Student: The target is dephospho-CoA kinase from Planctomycetaceae, with this sequence: MDIPVISLIGGIGSGKSAISQELAKRYAVQVINADEVGHEVLHEPTVIQQLQESFGSEIINGEGQAVRPRIAALVFGETPEHRTNLKRLEDIVHPHIRSRVDHLIQQSIRSGSYDLIILDAALLLEAGWDQVCDLVFFVDVSEEIRLQRVTQNRNWSEEEFRKREFNQLSLVDKKTRAEYTIENNDDLSSAVDQLETYLKQHFQVNL

The starting design is an 80-residue minibinder: SDDDDDEVDAEAFERFFEPTFSEAEDEDDLREQYRRLYFLLKFLMGDPDDDDELERLLTILRRVFLRFMRRRRRRSRRRR

Backbone model:
Amino acid sequence: MDIPVISLIGGIGSGKSAISQELAKRYAVQVINADEVGHEVLHEPTVIQQLQESFGSEIINGEGQAVRPRIAALVFGETPEHRTNLKRLEDIVHPHIRSRVDHLIQQSIRSGSYDLIILDAALLLEAGWDQVCDLVFFVDVSEEIRLQRVTQNRNWSEEEFRKREFNQLSLVDKKTRAEYTIENNDDLSSAVDQLETYLKQHFQVNL
Amino acid sequence: SDDDDDEVDAEAFERFFEPTFSEAEDEDDLREQYRRLYFLLKFLMGDPDDDDELERLLTILRRVFLRFMRRRRRRSRRRR
Repeated sequence: MDIPVISLIGGIGSGKSAISQELAKRYAVQVINADEVGHEVLHEPTVIQQLQESFGSEIINGEGQAVRPRIAALVFGETPEHRTNLKRLEDIVHPHIRSRVDHLIQQSIRSGSYDLIILDAALLLEAGWDQVCDLVFFVDVSEEIRLQRVTQNRNWSEEEFRKREFNQLSLVDKKTRAEYTIENNDDLSSAVDQLETYLKQHFQVNL
Repeated sequence: SDDDDDEVDAEAFERFFEPTFSEAEDEDDLREQYRRLYFLLKFLMGDPDDDDELERLLTILRRVFLRFMRRRRRRSRRRR
């Protein structure tokens, strides 16, 4: 029997990880970190072999590991060859990352140990991971509160917050990709209650 | 050092990103190309212990993306 695969998205400082951690206190939740999967994929012998076949041995160091800056130099540039290399890289890494995530999801389902899977990715929409999820939730928090949270919890300046937010998709774009909105301006328990309500309403899950 | 070269190469990185955006057919395609390059920069240049260089490159990428978005919006207004 399949279990729900969901994700939380939102602006920097919206509390996505805290919501996930608090929900995991109430239910058997498996969190799959897609960014960690990406790092693991680069160490797989099959991926290293395919990278070496496409880009040459110069991108492999003396320890048999891919040297990411050397690959970057081959894919980011002005020439048609750079653009060809960019596509070659994408064709190698995306299938392996997707296959690993799918394997982790299926392994979690087969274990019978979980009520819910949360796909956690810093760049979920930017990397297209929302397509793997059954449901995506936008965590809505005012800019003022998000800035306060990162200042207090991460020791960021306002300049750092604005730079990093400038570099991401806008909150409007993120919200249009989500099926539901959860408000997390106040207490964490209220946000988790909203999430739980949507899960029970949308899925046949005994939460 | 390689760090010094990166700090002085802002114009070079702009030229690295421009061909991908110049081939985009519409605004949605521009956003897709931005997402592709954003992901690949994070994937290739990300360092969980030190991300200052990555954020600099992402800022350059964002500025190039917005420049092409503005050009396309100006062209759309002339055709309307």

Tutor: Every structure here is a computed model of binder and target together, so the binding outcomes are predictions rather than measurements.

Student: What happens with the edit L44Y?

Tutor: It is predicted to be very harmful. Leu44, in the binder's second helix, nestles among the target's Ile71, Ala72, Phe76 and Leu89. With tyrosine there, the binder cannot be placed with confidence. A bulky ring with a polar tip probably fits poorly in that hydrophobic pocket, so Leu44 stays.

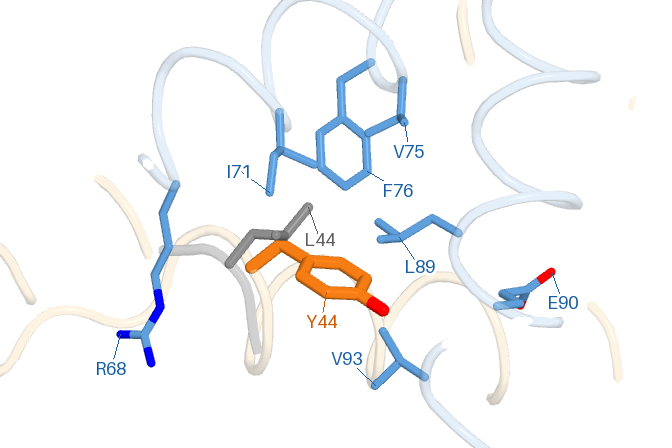
L44Y near the target's Ile71, Phe76 and Leu89, with the old side chain in gray, the new one in orange and target residues in blue. The close-ups each come from a single predicted structure, whose polar contacts are dashed; the text counts only contacts that most of the models share.

Student: How about F16Y, Y34G, L41H and L58N together?

Tutor: That candidate is a large predicted loss, with no dependable model of the complex. In the starting binder, Phe16 and Leu41 touch the target's Phe76, while Tyr34 hydrogen-bonds to the backbone of target Asn167 and Leu58 leans against that residue. The edits make nonpolar contacts more polar and put a flexible glycine in a helix. Any of them could be responsible.

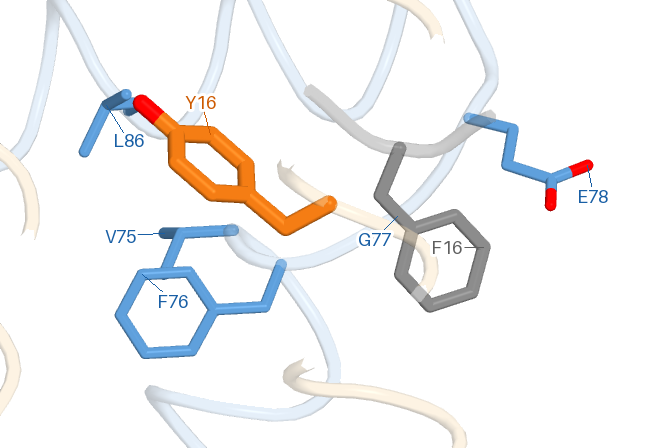
F16Y beside the target's Phe76, Gly77 and Glu78.

Student: And Y38I, F39Y, F43L and D51E?

Tutor: The combination is predicted to diminish binding. The binder's Ile38 still touches target Leu123 and Glu126 but lacks the tyrosine's hydrogen bond to the Asn167 backbone, and binder Tyr34 loses its bond there too. Elsewhere, binder Tyr39 reaches more of the target, Leu43 keeps the phenylalanine's contacts, and Glu51 preserves a salt bridge to target Arg164. A weaker hold on Asn167 may matter, though no edit is isolated.

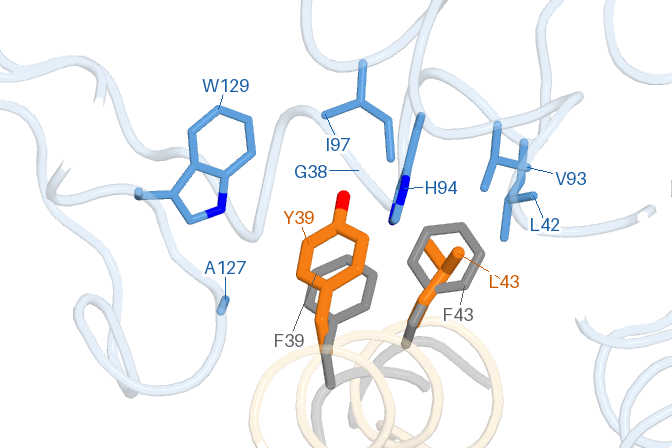
F43L and F39Y among the target's Leu42, Val93, His94, Ile97 and Trp129.

Student: What does F39K do alone?

Tutor: It is predicted to diminish binding sharply. Phe39, in the binder's second helix, rests against the target's His94, and with lysine the binding arrangement becomes uncertain. The likely problem is trading a broad nonpolar ring for a charge that is costly to bury.

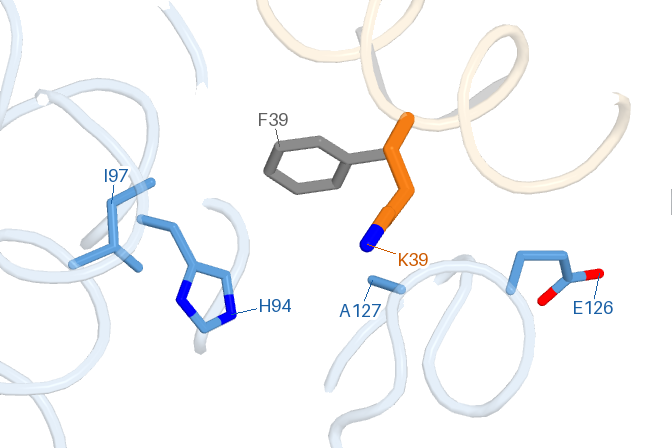
F39K near the target's His94, Ile97, Glu126 and Ala127.

Student: What about E23G, E55T, R62E and R63I?

Tutor: Together they are predicted to be very harmful, leaving no reliable placement. The binder's Glu23 and Glu55 originally form salt bridges with target Arg83 and Arg164, respectively. Its Arg62 and Arg63 lie against target Phe166, with Arg62 also bonding to that residue's backbone. Removing these charge pairs while reshaping the third helix's surface could be too much, but the blame cannot be divided.

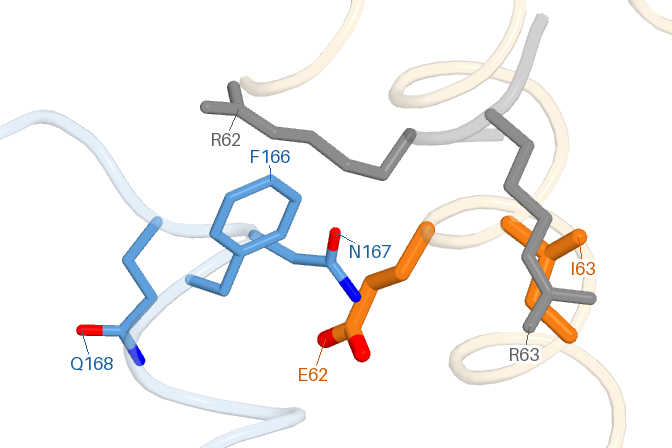
R62E and R63I by the target's Phe166, Asn167 and Gln168.

Student: How does L41V fare?

Tutor: It is predicted to be harmless, though no improvement. Valine touches the target's Phe76 just as leucine does, which suggests a smaller hydrophobic side chain is enough at this spot in the second helix. The starting binder remains the best design so far.

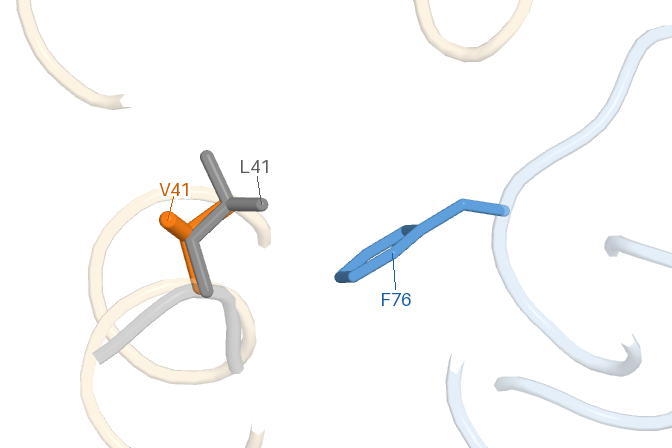
L41V next to the target's Phe76.

Student: And Y38R?

Tutor: This is a predicted gain. Tyr38, in the binder's second helix, touches target Leu123 and Glu126 and bonds to the backbone of Asn167. Arginine gives up Leu123 but keeps that hydrogen bond, reaches target Gln168 and forms a salt bridge with Glu126. Pairing with the acid while still donating to the backbone plausibly explains the benefit, although neighboring contacts shift too. Y38R is carried forward in the best design so far.

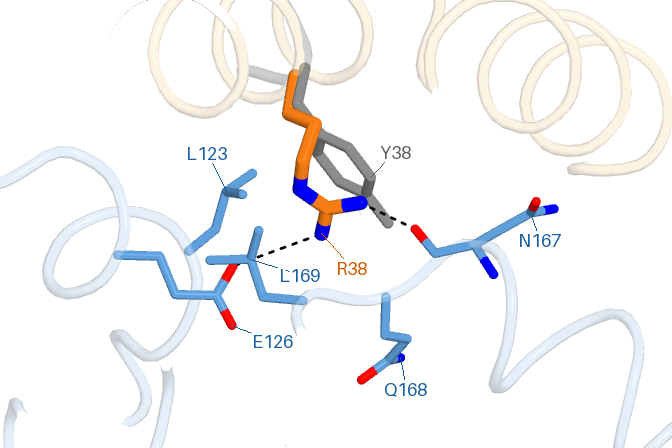
Y38R with the target's Leu123, Glu126, Asn167 and Gln168.

Student: With Arg38 in the binder, what does L44Y do?

Tutor: Again it brings a large predicted loss. Leucine's fit among the target's Ile71, Ala72, Phe76 and Leu89 gives way to a complex too uncertain to interpret. Seeing this in both backgrounds supports the idea that the pocket cannot accommodate tyrosine.

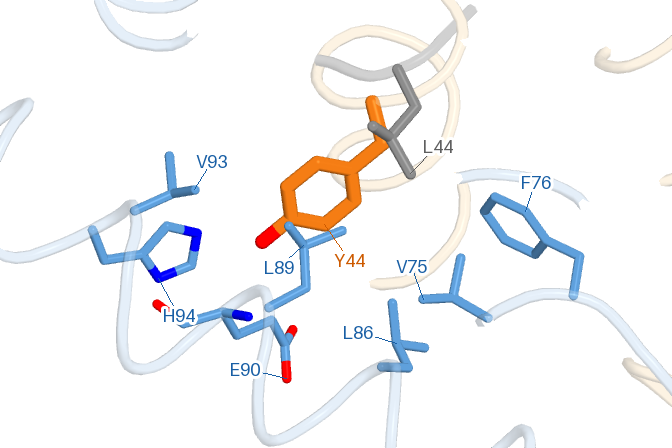
L44Y in the Arg38 binder, near the target's Val75, Phe76, Leu89 and Val93.

Student: What comes of R38N, F39E, F43Y and D51K?

Tutor: They are predicted to diminish binding greatly, and no trustworthy arrangement emerges. The binder's Arg38 and Asp51 lose the charges that pair with target Glu126 and Arg164. Its Phe39, now lying against target Leu123, Leu124 and Ala127, becomes an acid. Its Phe43, beside target Leu42 and Val93, acquires a hydroxyl. Each is a plausible mismatch, but their effects are inseparable here.

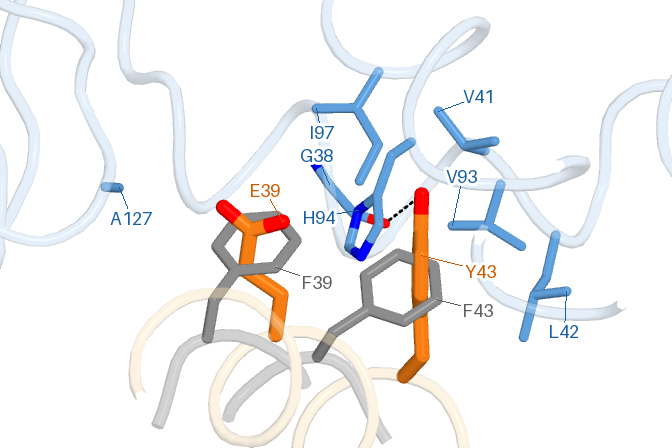
F43Y and F39E near the target's Leu42, Val93, His94 and Ala127.

Student: What about E55Q?

Tutor: Predicted binding is essentially unchanged. Glu55, in the binder's third helix, has a salt bridge with target Arg164 and hydrogen bonds with Asn167. Neutral glutamine loses the bridge but retains the bonds and still touches Arg164. The negative charge therefore seems dispensable. The edit is not kept.

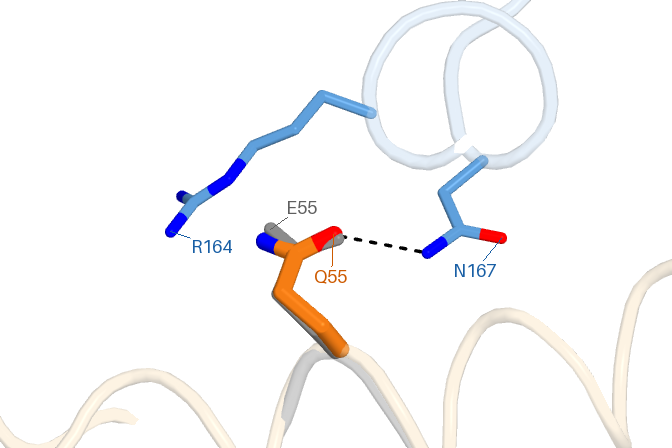
E55Q beside the target's Arg164 and Asn167.

Student: And F16Y, R36K, F39M and L41F as a set?

Tutor: The set is predicted to be very harmful. The binder's Tyr16 and Phe41 keep their predecessors' contacts, while Met39 shifts away from target Leu123 toward His94 and Ile97. Binder Lys36 also touches His94, abandoning the arginine's salt bridge with target Glu90, and binder Arg38 loses its bridge to Glu126. Those broken pairs may outweigh the new hydrophobic contacts, but no single edit can be blamed.

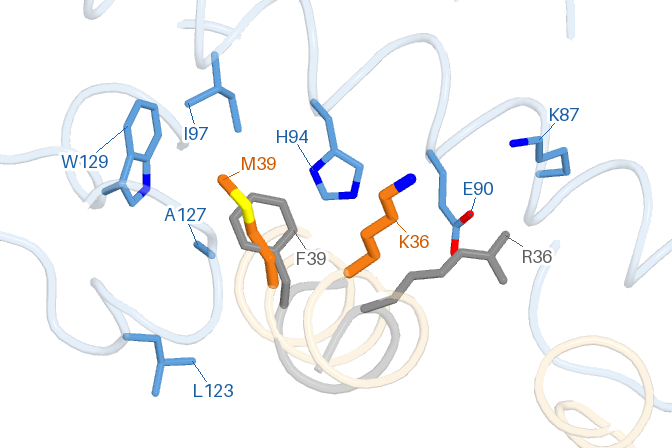
F39M and R36K near the target's Glu90, His94, Ile97 and Leu123.

Student: How does E55R turn out?

Tutor: It is a predicted loss. The binder's Arg55 finds a salt bridge with target Glu160, but it drops the hydrogen bonds to Asn167 and brings positive charge close to target Arg164. Since neutral glutamine is tolerated, repulsion or the missing hydrogen bonds are likelier causes than removal of the acid itself.

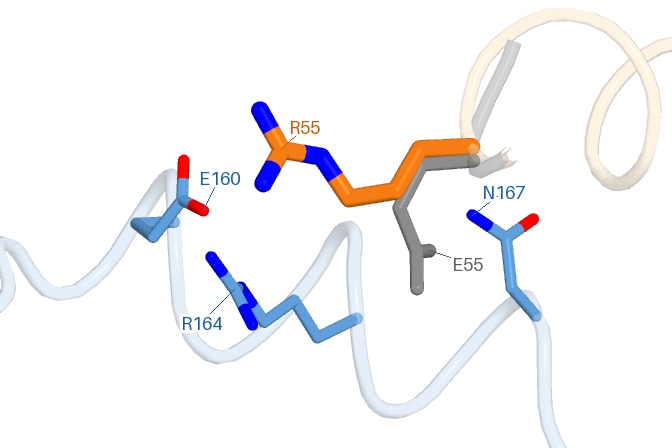
E55R among the target's Glu160, Arg164 and Asn167.

Student: What does L44I do?

Tutor: It is predicted to be harmful. Isoleucine still meets the target's Ala72, Phe76 and Leu89 but no longer reaches Ile71. The binder's Phe17 and Leu40 also slip off target Phe76, although its Met45 gains contact there. Isoleucine matches leucine in size but branches nearer the backbone, so this pocket seems sensitive to shape as well as bulk.

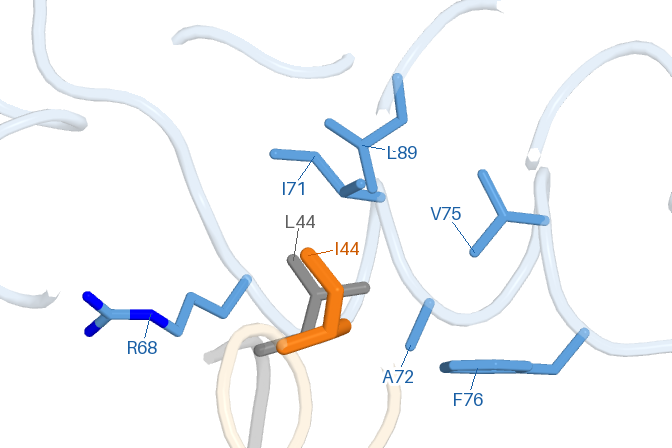
L44I among the target's Ile71, Ala72, Phe76 and Leu89.

Student: And E55N?

Tutor: This edit is predicted to be harmless, with no real gain. The shorter asparagine loses touch with target Arg164 but retains a backbone hydrogen bond with Asn167, while the binder's Thr59 and Arg63 pick up contact with target Phe166. As with glutamine, a neutral polar residue appears sufficient. The best design so far keeps Glu55.

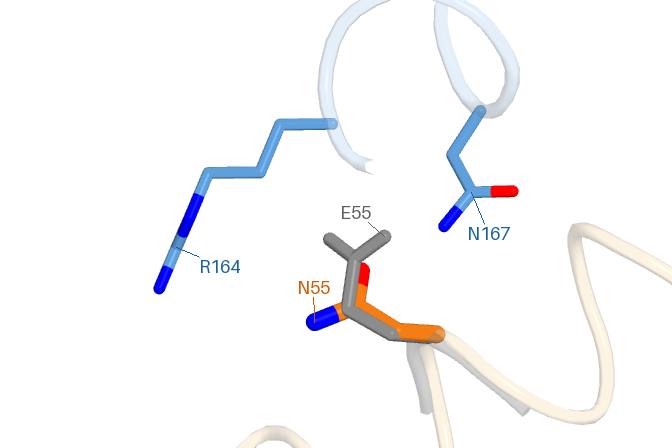
E55N near the target's Arg164 and Asn167.

Student: What happens with T20D?

Tutor: It is predicted to diminish binding. Thr20, in the binder's first helix, only grazes target Arg83. Aspartate instead sits against target Glu78, acid beside acid. The binder's Arg15 loses its salt bridge with Glu78 and its Phe16 leaves target Phe76. Repulsion probably displaces this helix, and a new bridge from binder Asp9 to target Arg70 does not appear to compensate.

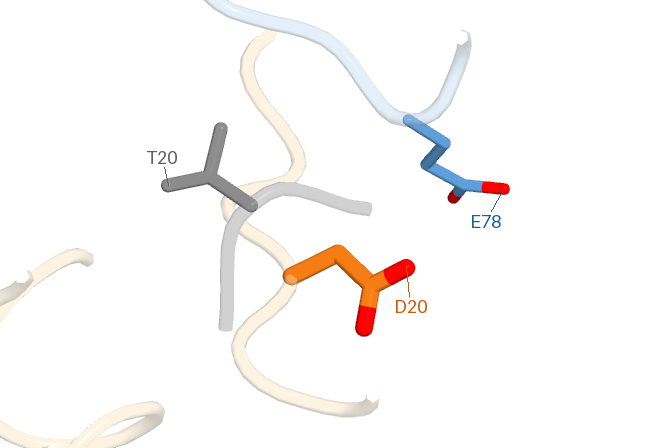
T20D by the target's Glu78, with the old binder superimposed on the new arrangement.

Student: How about R36Y?

Tutor: That gives a large predicted loss. Arg36, in the binder's second helix, lies along target Glu90 and forms a salt bridge with it. Tyrosine keeps the contact but cannot supply the charge. This edit stands alone, so it suggests that this charge pair matters much more than the one at binder position 55.

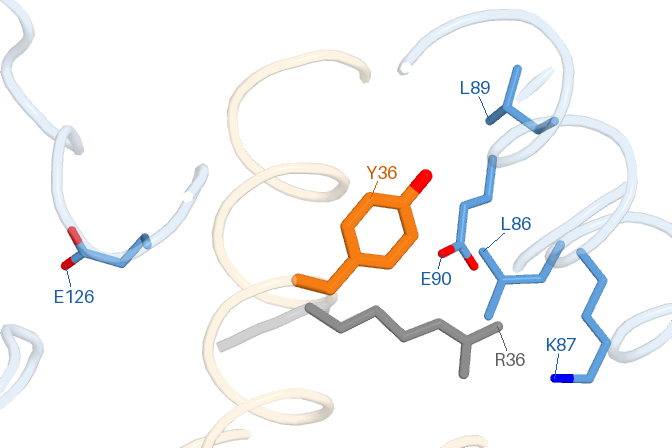
R36Y near the target's Leu86, Lys87 and Glu90.

Student: And K42Y?

Tutor: It is predicted to boost binding. Both lysine and tyrosine at this second-helix position touch target Leu123, so the direct contacts alone don't explain it. An aromatic ring may suit a leucine neighbor better than a charged chain does. Elsewhere, binder Arg31 gains a salt bridge with target Asp173, and binder Arg35 and Arg38 settle against target Leu125 and Glu126, respectively. K42Y joins Y38R in the best design so far.

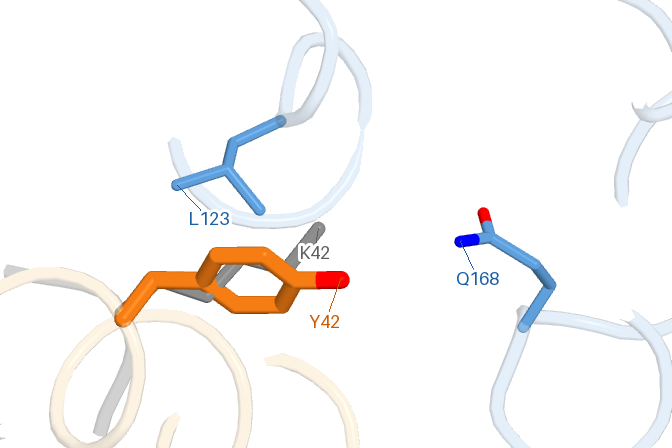
K42Y beside the target's Leu123 and Gln168.

Student: What about R15H, F16I, L40Y and R62K?

Tutor: Together they are predicted to be helpful, and all are kept. The binder's Tyr40 leaves target Phe76 but adds Leu89 and Val93 to its contacts with Leu86 and Glu90. Binder Lys62 keeps the backbone bond to target Phe166 and adds one to Gln168. Binder His15 touches target Glu78 without the former salt bridge, and Ile16 stays against target Phe76 and Gly77. Broader hydrophobic coverage and extra hydrogen bonding could explain the gain, but none of these edits earns individual credit.

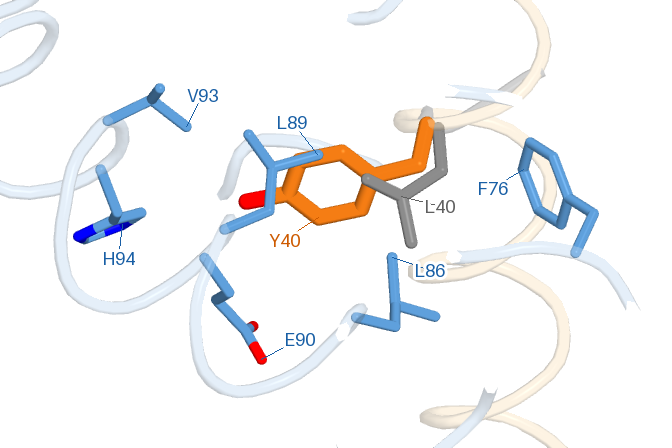
L40Y among the target's Phe76, Leu86, Leu89, Glu90 and Val93.

Student: Which design is best overall?

Tutor: The one carrying R15H, F16I, Y38R, L40Y, K42Y and R62K. It is a large predicted gain over the start, with a confidently modeled interface. Its sequence is: SDDDDDEVDAEAFEHIFEPTFSEAEDEDDLREQYRRLRFYLYFLMGDPDDDDELERLLTILKRVFLRFMRRRRRRSRRRR

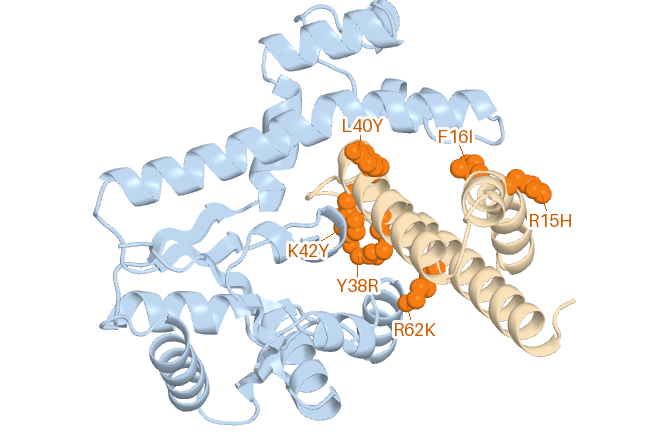
The whole final complex, with the target in pale blue, the binder in pale orange and side chains that differ from the start as orange spheres.

Student: So what does this target want from a binder?

Tutor: The predictions favor a second helix with a well-fitted hydrophobic face. At binder position 44, leucine suits the pocket by target Ile71, Ala72 and Leu89 better than isoleucine or tyrosine. Binder Phe39 and Tyr42 cover target Leu123, and position 41 accepts leucine or valine against target Phe76. Binder Tyr40 and Phe43 extend this face toward target Val93, though neither is assessed alone.

Beside that face, they favor arginines at binder positions 36 and 38, paired with target Glu90 and Glu126. The third helix lies along target Arg164, Phe166 and Asn167, where binder position 55 accepts glutamate, glutamine or asparagine, each keeping a hydrogen bond with Asn167.

They argue against lysine at binder position 39, against swapping the charge at 36 for tyrosine, and against bringing like charges together, whether an acid at binder position 20 near target Glu78 or arginine at 55 near target Arg164.